The binder covers a stretch of β-strands and adjoining loops on a PKD domain of human polycystin-1. This surface combines exposed tryptophans, a glycine-rich loop with accessible backbone, and a mix of acidic and basic side chains.

Target sequence: VTSIKVNGSLGLELQQPYLFSAVGRGRPASYLWDLGDGGWLEGPEVTHAYNSTGDFTVRVAGWNEVSRSEAWLNVTVKRRVRGL

Starting binder, an antibody Fv: VH: EVQLVQSGAEVKKPGSSVKVSCKASGGSFSKSAFSWVRQAPGQGLEWMGGIIINNGRTNYAQKFQGRVTITADESTSTAYMELSSLRSEDTAVYYCARQSQKTFNLEPSWGQGTLVTVSS VL: NFMLTQPHSVSESPGKTVTISCTRSSGKFVPPLLYWYQQRPGSAPTTVIYRADERASGVPDRFSGSIDSSSNSASLTISGLKTEDEADYYCQSIESSTQYRVFGGGTKLTVL

Backbone model:
């Protein structure tokens, strides 16, 4: 795992689901995500919606029996603004 | 450098409550999670519950659900644990432990401990 | 929920190597959620190992951690034992679905 990819910008909308993907070479056997809001999820890709506005650090660890690696990504969650 | 300083020892009567404080310095308080762990004399470590400062989310061990309340005050960088309906078996040293979310170095820091003695 | 089981005590001579085990009762260890603490008599716990095998700041490289997936057992290994290593040692992990913290019962290390 070398990075995290999100299916949108790093400015996320409150209560909207987003797909987070662990990016890297190889295939870890296991993954653990810490979404920064108390949410923990498993798997190479996870879907999460934030219920609070603010700045969050998303982290993922990927491992197998011989190696382990981690990545992180900062996101900002805002309320939806009407109009353009 | 993260440092945790807890409030002083207390002597309490059965049926009363105690509130222990844990003041943090260094690191980002808002990006921390705190746990409260106790140790009865001659016994092991027992997790009581914790709080995520960013959103105030708490999590309590089932044994303490209904008797423990964990809170925080961001303006003073202080976490609190309040235990109600005290019994003699609640006599223990109470520790706070902090895990910073600011860097990938996630090693927990421990406070010095607070002795709470419950006696008639 | 799972339990963590440690031997009650271990002992070994100065300069030798000791291994303290921590066995998880159900489910596999999650390496990023595995910690080891040292508690000297009369003192607060301090972190020795976090994330299964990473040494905390200031911890000598003679301390190491590992996981054996086949036995679902974690180990703290201390080589070159010194008398100051005499302490209680606790493993700790976290149940990922509830985020409850689970401590082992502790192991008293005596250095003879």

Binder residues are labelled heavy or light, and unlabelled residues belong to the target. Numbering is sequential along each chain and follows no antibody scheme. All structures and all gains or losses in binding come from computation, and none has been checked by experiment.

## Mutant 1: heavy 54 and 102

Heavy Asn54Ile changes a CDR-H2 residue lying against target Phe56, and heavy Lys102Asp a CDR-H3 residue that grazes Arg59. The mutant ranks better and becomes the parent sequence. The isoleucine stays on Phe56, while the aspartate has no lasting contact. A more hydrophobic partner for the ring may help, as may removing a positive charge near Arg59.

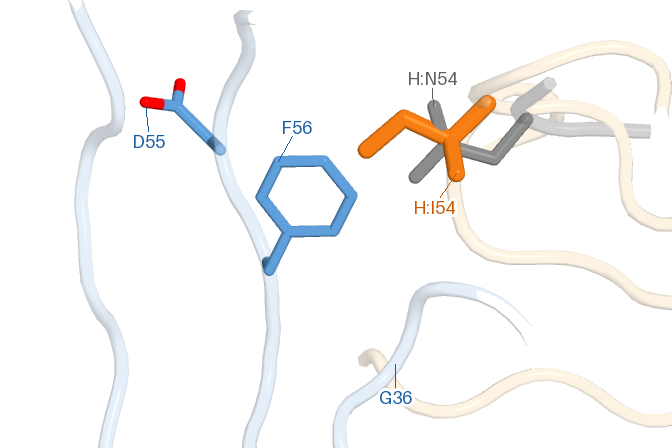
Heavy Asn54Ile near Gly36, Asp55 and Phe56, with the old side chain gray, the new one orange and target residues blue. Only one of the repeated predictions is pictured each time, with dashes for its possible hydrogen bonds; the text goes by what most predictions agree on, which may be fewer bonds.

## Mutant 2: heavy 31, light 53

Heavy Lys31Tyr alters a CDR-H1 residue brushing Asp55 and Thr57, while light Asp53Leu removes a CDR-L2 salt bridge to Arg68. Predicted affinity is far lower. No reliable binding arrangement emerges, so blaming the lost bridge is conjecture.

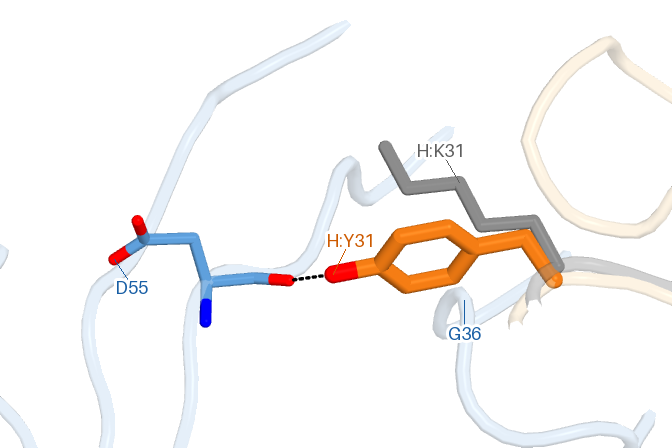
Heavy Lys31Tyr near Gly36 and Asp55, with the old binder overlaid on the new pose.

## Mutant 3: heavy 31 and 57

Heavy Lys31Tyr returns with heavy Arg57Tyr, at a CDR-H2 position lacking steady contact in the parent sequence. The modelled interaction gets weaker. Heavy Tyr31 lies against Asp55, Thr57 and Asn74, and heavy Tyr57 against Gly38. These added contacts do not explain the decline, though losing two positive charges near target aspartates might.

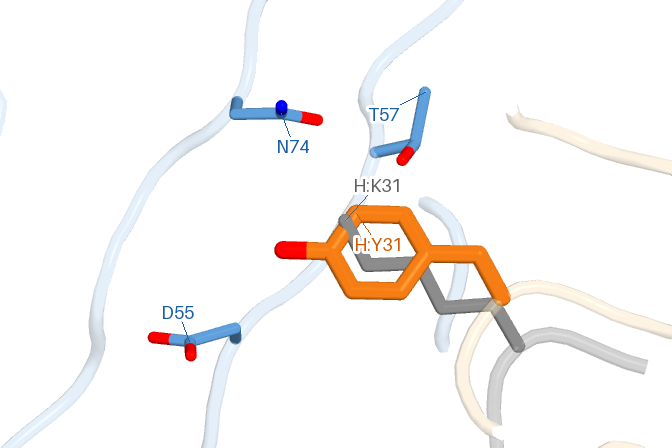
Heavy Lys31Tyr with Asp55, Thr57 and Asn74.

## Mutant 4: light 32 and 99

Light Pro32Thr replaces a CDR-L1 contact with Trp63. Light Gln99Lys changes a CDR-L3 residue that rests on Trp40 and hydrogen-bonds to the Gly38 backbone. The pair is predicted to be harmful. The lysine keeps both contacts, but the threonine trades Trp63 for Glu70, possibly giving up useful nonpolar packing.

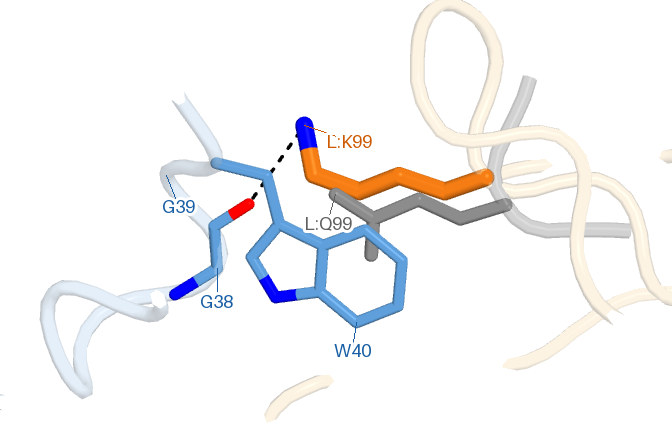
Light Gln99Lys beside Gly38, Gly39 and Trp40.

## Mutant 5: heavy 31 and 103

Heavy Lys31Ser and heavy Thr103Asn alter glancing contacts, the first with Asp55 and Thr57, the second with Arg59. This mutant ranks worse. The serine has no steady partner, while the asparagine hydrogen-bonds to Arg59, which also gains a salt bridge from heavy Asp102. The contacts offer no clear cause.

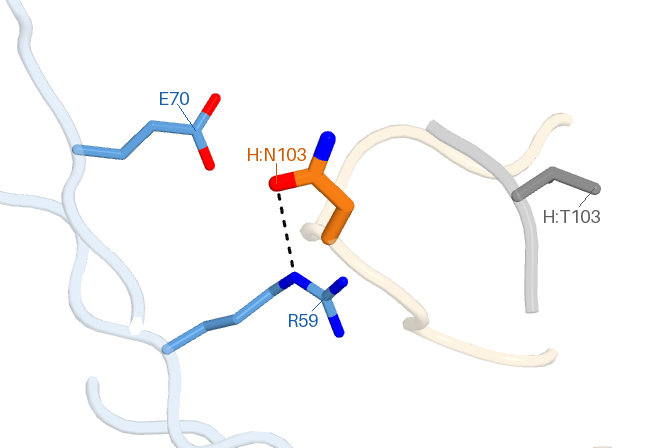
Heavy Thr103Asn near Arg59 and Glu70, with the old binder overlaid on the new pose.

## Mutant 6: heavy 54 and 101

Heavy Ile54Asn restores the original residue at Phe56, and heavy Gln101Arg lengthens a CDR-H3 side chain that just reaches Asp34 and Gly36. Predicted affinity is lower. The arginine hydrogen-bonds to the Gly36 backbone, but the asparagine only skims Phe56, suggesting that the isoleucine's packing matters.

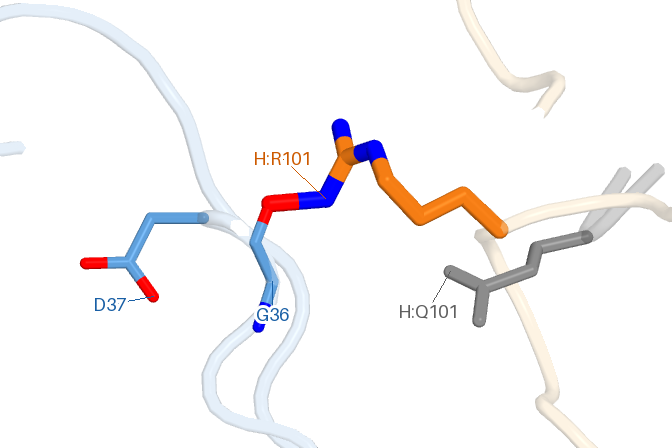
Heavy Gln101Arg near Gly36 and Asp37, with the old binder overlaid on the new pose.

## Mutant 7: heavy 101, light 32

Heavy Gln101Arg now accompanies light Pro32Phe, which enlarges the residue on Trp63. The ranking hardly moves. The phenylalanine spans Ala61, Trp63 and Arg68, and the arginine hydrogen-bonds to Thr57. Those gains may be offset because the arginine sits near the like-charged Arg59 and heavy Ile54 leaves Phe56.

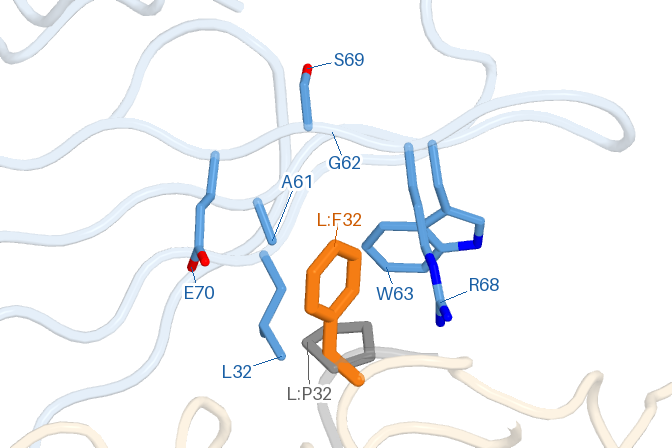
Light Pro32Phe among Ala61, Trp63, Arg68 and Glu70.

## Mutant 8: heavy 54, light 51

Heavy Ile54Leu reshapes the Phe56 contact. Light Arg51Glu reverses the charge of a CDR-L2 residue that pairs with Glu70 and makes a backbone hydrogen bond to Arg68. Together they weaken the modelled interaction. The leucine keeps Phe56 and adds Asp37 and Ser52. The glutamate finds Arg59 but lies near Glu70, probably turning attraction there into repulsion.

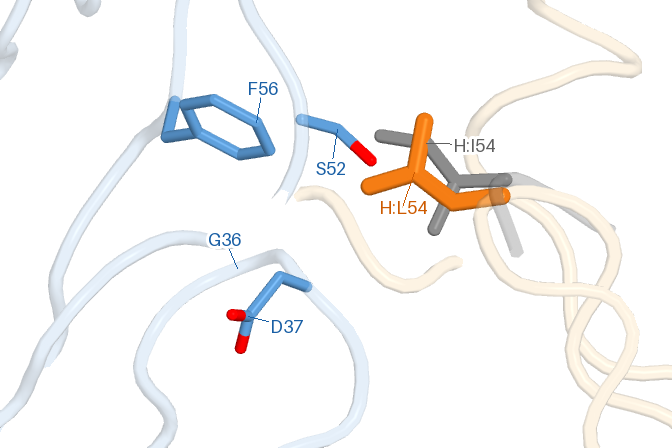
Heavy Ile54Leu near Asp37, Ser52 and Phe56, with the old binder overlaid on the new pose.

## Mutant 9: heavy 101, 106 and 107

Heavy Gln101Arg, beside Asp34 and Gly36, joins heavy Leu106Ala and heavy Glu107Val, at CDR-H3 positions without steady contacts. The set is predicted to be harmless, with no clear gain. The alanine and valine stay unengaged, and the arginine bonds to the Gly36 backbone. Heavy Asp102 pairs with Arg59 but approaches Asp34, effects that may cancel.

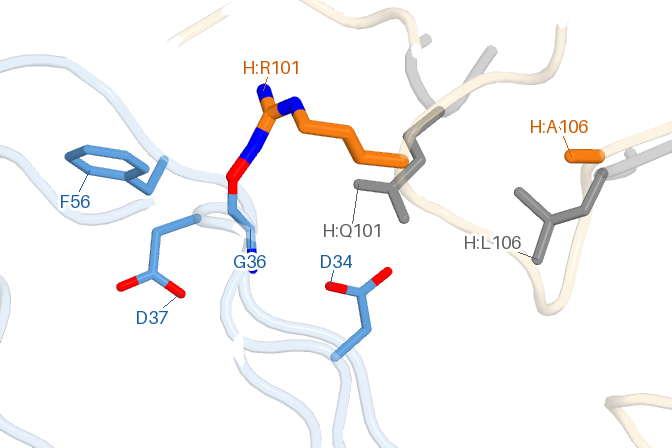
Heavy Gln101Arg and heavy Leu106Ala with Asp34 and Gly36, the old binder overlaid on the new pose.

## Mutant 10: heavy 31, light 99

Heavy Lys31Arg keeps the charge near Asp55, while light Gln99Phe puts a ring where glutamine meets Gly38 and Trp40. The mutant ranks far worse and cannot be placed on the target with confidence. One possible cause is that the bulky phenylalanine side chain cannot hydrogen-bond to the loop.

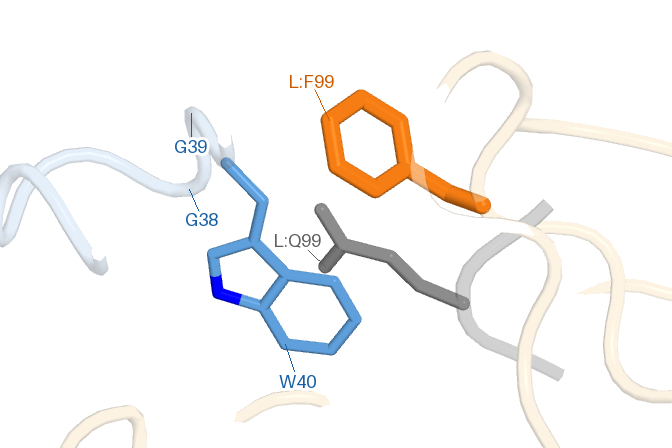
Light Gln99Phe with Gly38, Gly39 and Trp40.

## Mutant 11: heavy 101 and 106

Heavy Gln101Arg, at the edge of Asp34 and Gly36, is paired with only the noncontacting heavy Leu106Ala. Predicted affinity is about the same. The arginine forms a salt bridge with Asp34, which apparently is not enough for a gain.

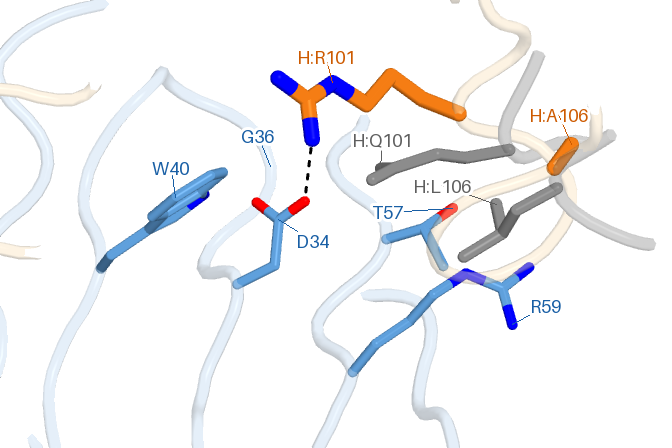
Heavy Gln101Arg and heavy Leu106Ala with Asp34, Gly36 and Arg59.

## Mutant 12: heavy 101 and 103, light 32

Heavy Gln101Arg comes with heavy Thr103Gly, which trims a residue grazing Arg59, and light Pro32Tyr, at the Trp63 contact. The modelled interaction gets stronger, and all three enter the parent sequence.

The arginine engages Asp34 and the Gly36 backbone, the glycine still grazes Arg59, and neighboring heavy Phe104 reaches Val60. The tyrosine covers Ala61, Trp63, Arg68 and Glu70, with a hydrogen bond to Glu70 that phenylalanine could not supply in mutant 7. That bond or the glycine's flexibility may contribute, but neither is isolated.

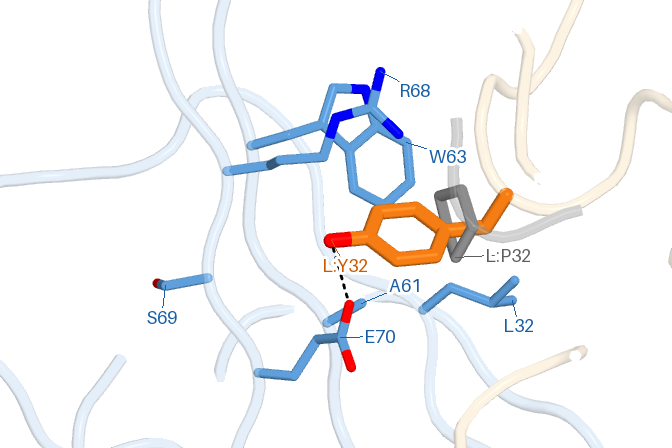
Light Pro32Tyr among Ala61, Trp63, Arg68 and Glu70.

## Mutant 13: heavy 54 and 55

Heavy Ile54Tyr enlarges the residue on Phe56, and heavy Asn55Ile replaces one hydrogen-bonded to the Asp37 backbone. The result ranks worse. Both new residues touch Phe56, and the tyrosine bonds to the Gly36 backbone. The isoleucine merely rests against Asp37, so the missing polar bond is a plausible cost.

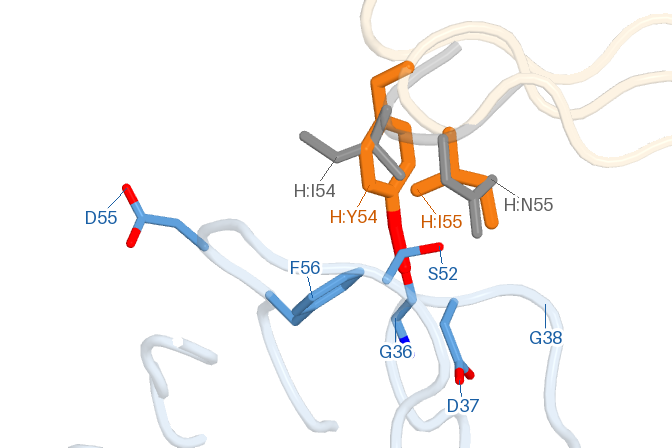
Heavy Ile54Tyr and heavy Asn55Ile beside Gly36, Asp37 and Phe56.

## Mutant 14: heavy 100 and 106, light 99

Heavy Ser100Thr and heavy Leu106Ala change residues with no lasting contact, while light Gln99Gly removes the side chain meeting Gly38 and Trp40. Predicted affinity falls. The two heavy positions remain unengaged. The glycine loses the Gly38 bond and most of the Trp40 contact, a likely contributor.

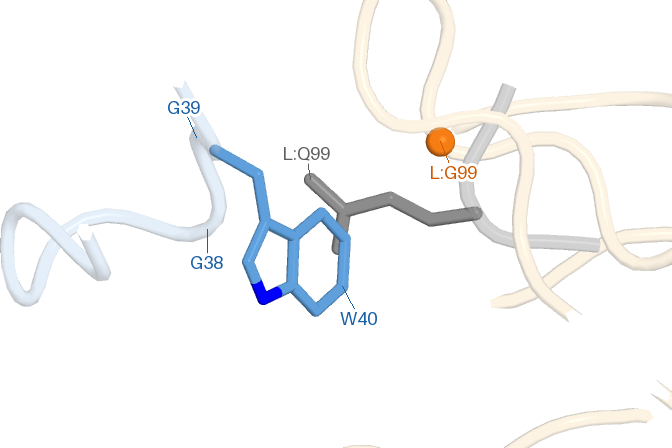
Light Gln99Gly beside Gly38, Gly39 and Trp40.

## Mutant 15: heavy 107, light 99

Light Gln99Gly recurs with heavy Glu107Val, at another noncontacting position. This combination is predicted to be harmful. The valine finds no partner, the glycine only brushes Trp40, and heavy Arg101 loses its Asp34 salt bridge, so the cost may be spread across both chains.

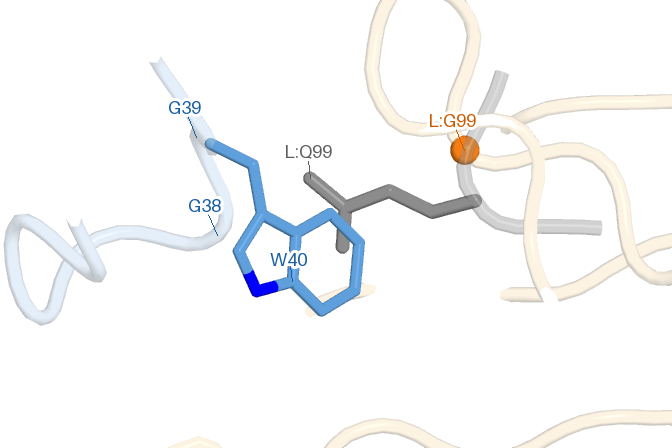
Light Gln99Gly with target residues Gly38 to Trp40.

## Mutant 16: heavy 101 and 105, light 94

Heavy Arg101Asn replaces the partner of Asp34 and Gly36. Heavy Asn105Trp changes a residue skimming Trp40, and light Ile94Leu one packed against it. The modelled interaction weakens. The new tryptophan covers Leu32, Asp34 and Trp40, and the leucine retains Trp40. Heavy Asn101 makes only a backbone hydrogen bond to Arg59, and the extra packing may not repay the lost polar contacts.

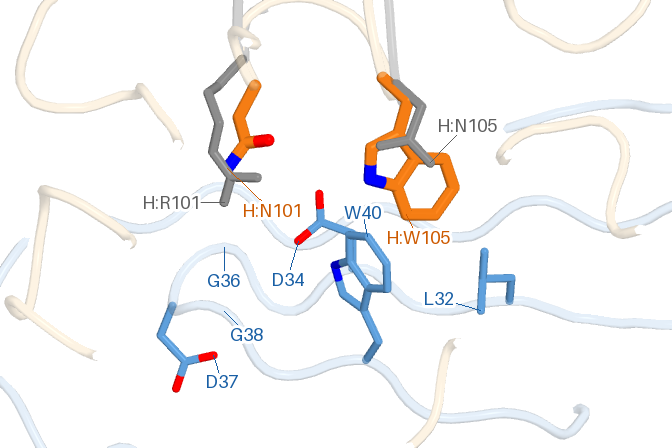
Heavy Arg101Asn and heavy Asn105Trp with Leu32, Asp34, Gly36 and Trp40.

## Mutant 17: light 95, 96 and 99

Light Gln99Gly is combined with light Glu95Asp, at a noncontacting position, and light Ser96Ala, at one grazing Trp40 and Glu42. The ranking is essentially unchanged, and the parent sequence stays. The aspartate remains unengaged, the alanine makes only faint contacts, and the Gly38 bond disappears. The contacts do not show why that loss is tolerated here.

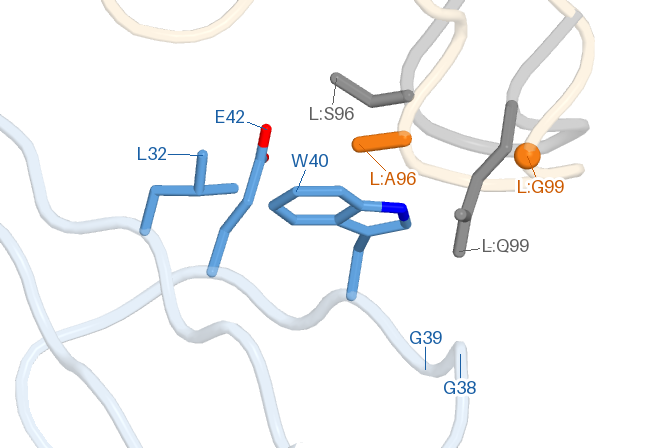
Light Ser96Ala and light Gln99Gly near Gly38, Trp40 and Glu42.

## Mutant 18: light 30 and 33

In CDR-L1, light Val30Met alters a contact with Trp63, and light Leu33Met one with Leu32 and Trp40. Predicted affinity is slightly higher, and both are carried forward. Those contacts persist, and light Met30 also reaches Glu42. The flexible methionines may fit this surface a little more closely.

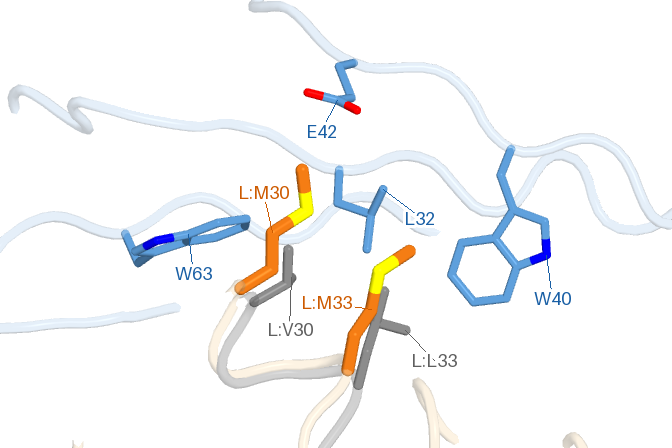
Light Val30Met and light Leu33Met with Leu32, Trp40, Glu42 and Trp63.

## Mutant 19: light 32 and 99

Light Tyr32Phe removes the hydroxyl bonded to Glu70, and light Gln99Gly the side chain at Gly38 and Trp40. The mutant ranks worse. The phenylalanine keeps Ala61, Trp63 and Arg68 but loses Glu70, while the glycine scarcely reaches Trp40. Either lost hydrogen bond could matter.

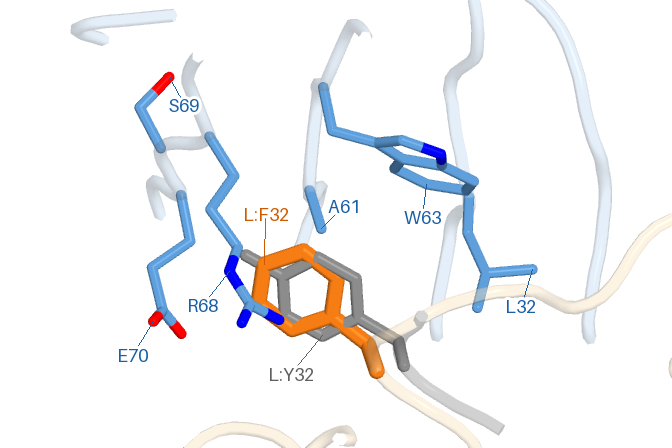
Light Tyr32Phe among Ala61, Trp63, Arg68 and Glu70.

## What the predictions favor

The best design overall is mutant 18: VH: EVQLVQSGAEVKKPGSSVKVSCKASGGSFSKSAFSWVRQAPGQGLEWMGGIIIINGRTNYAQKFQGRVTITADESTSTAYMELSSLRSEDTAVYYCARQSRDGFNLEPSWGQGTLVTVSS VL: NFMLTQPHSVSESPGKTVTISCTRSSGKFMPYMLYWYQQRPGSAPTTVIYRADERASGVPDRFSGSIDSSSNSASLTISGLKTEDEADYYCQSIESSTQYRVFGGGTKLTVL

It carries heavy Asn54Ile, Gln101Arg, Lys102Asp and Thr103Gly, with light Val30Met, Pro32Tyr and Leu33Met. It ranks far better than the start, and its predicted interface is moderately confident.

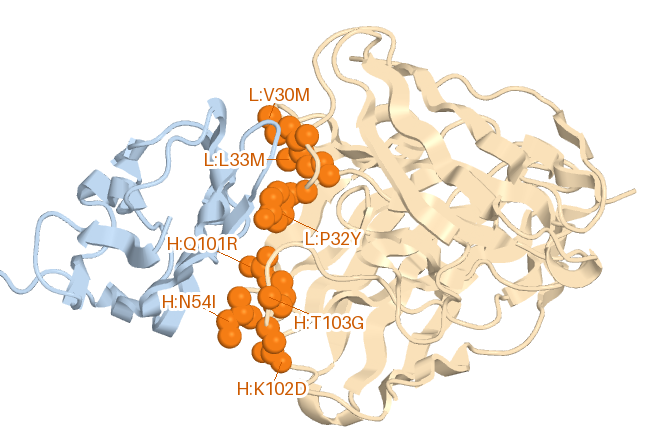
The final complex, with the target pale blue, the binder pale orange and side chains that differ from the start as orange spheres.

The predictions favor hydrophobic cover over the strands: methionines at light 30 and 33 on Trp63 and Trp40, alongside the unvaried heavy Phe104 across Leu32, Val60 and Ala61. At light 32 they favor tyrosine, whose ring covers Trp63 while its hydroxyl reaches Glu70. Isoleucine is the preferred residue at heavy 54, although its Phe56 contact is not a steady feature of the final model.

Polar partners surround this patch. The best design has arginine at heavy 101 for Asp34, aspartate at light 53 for Arg68, and amides at heavy 55 and light 99 for the backbone of Asp37 and Gly38.

Because mutations always come in groups, each preference is an inference. With that caution, the predictions argue against an acid at light 51, a nonpolar residue at light 53 or heavy 55, and replacing heavy Lys31 or, in most combinations, light Gln99. Extra packing tends to rank worse when it comes at the expense of an existing salt bridge or hydrogen bond to the glycine-rich loop.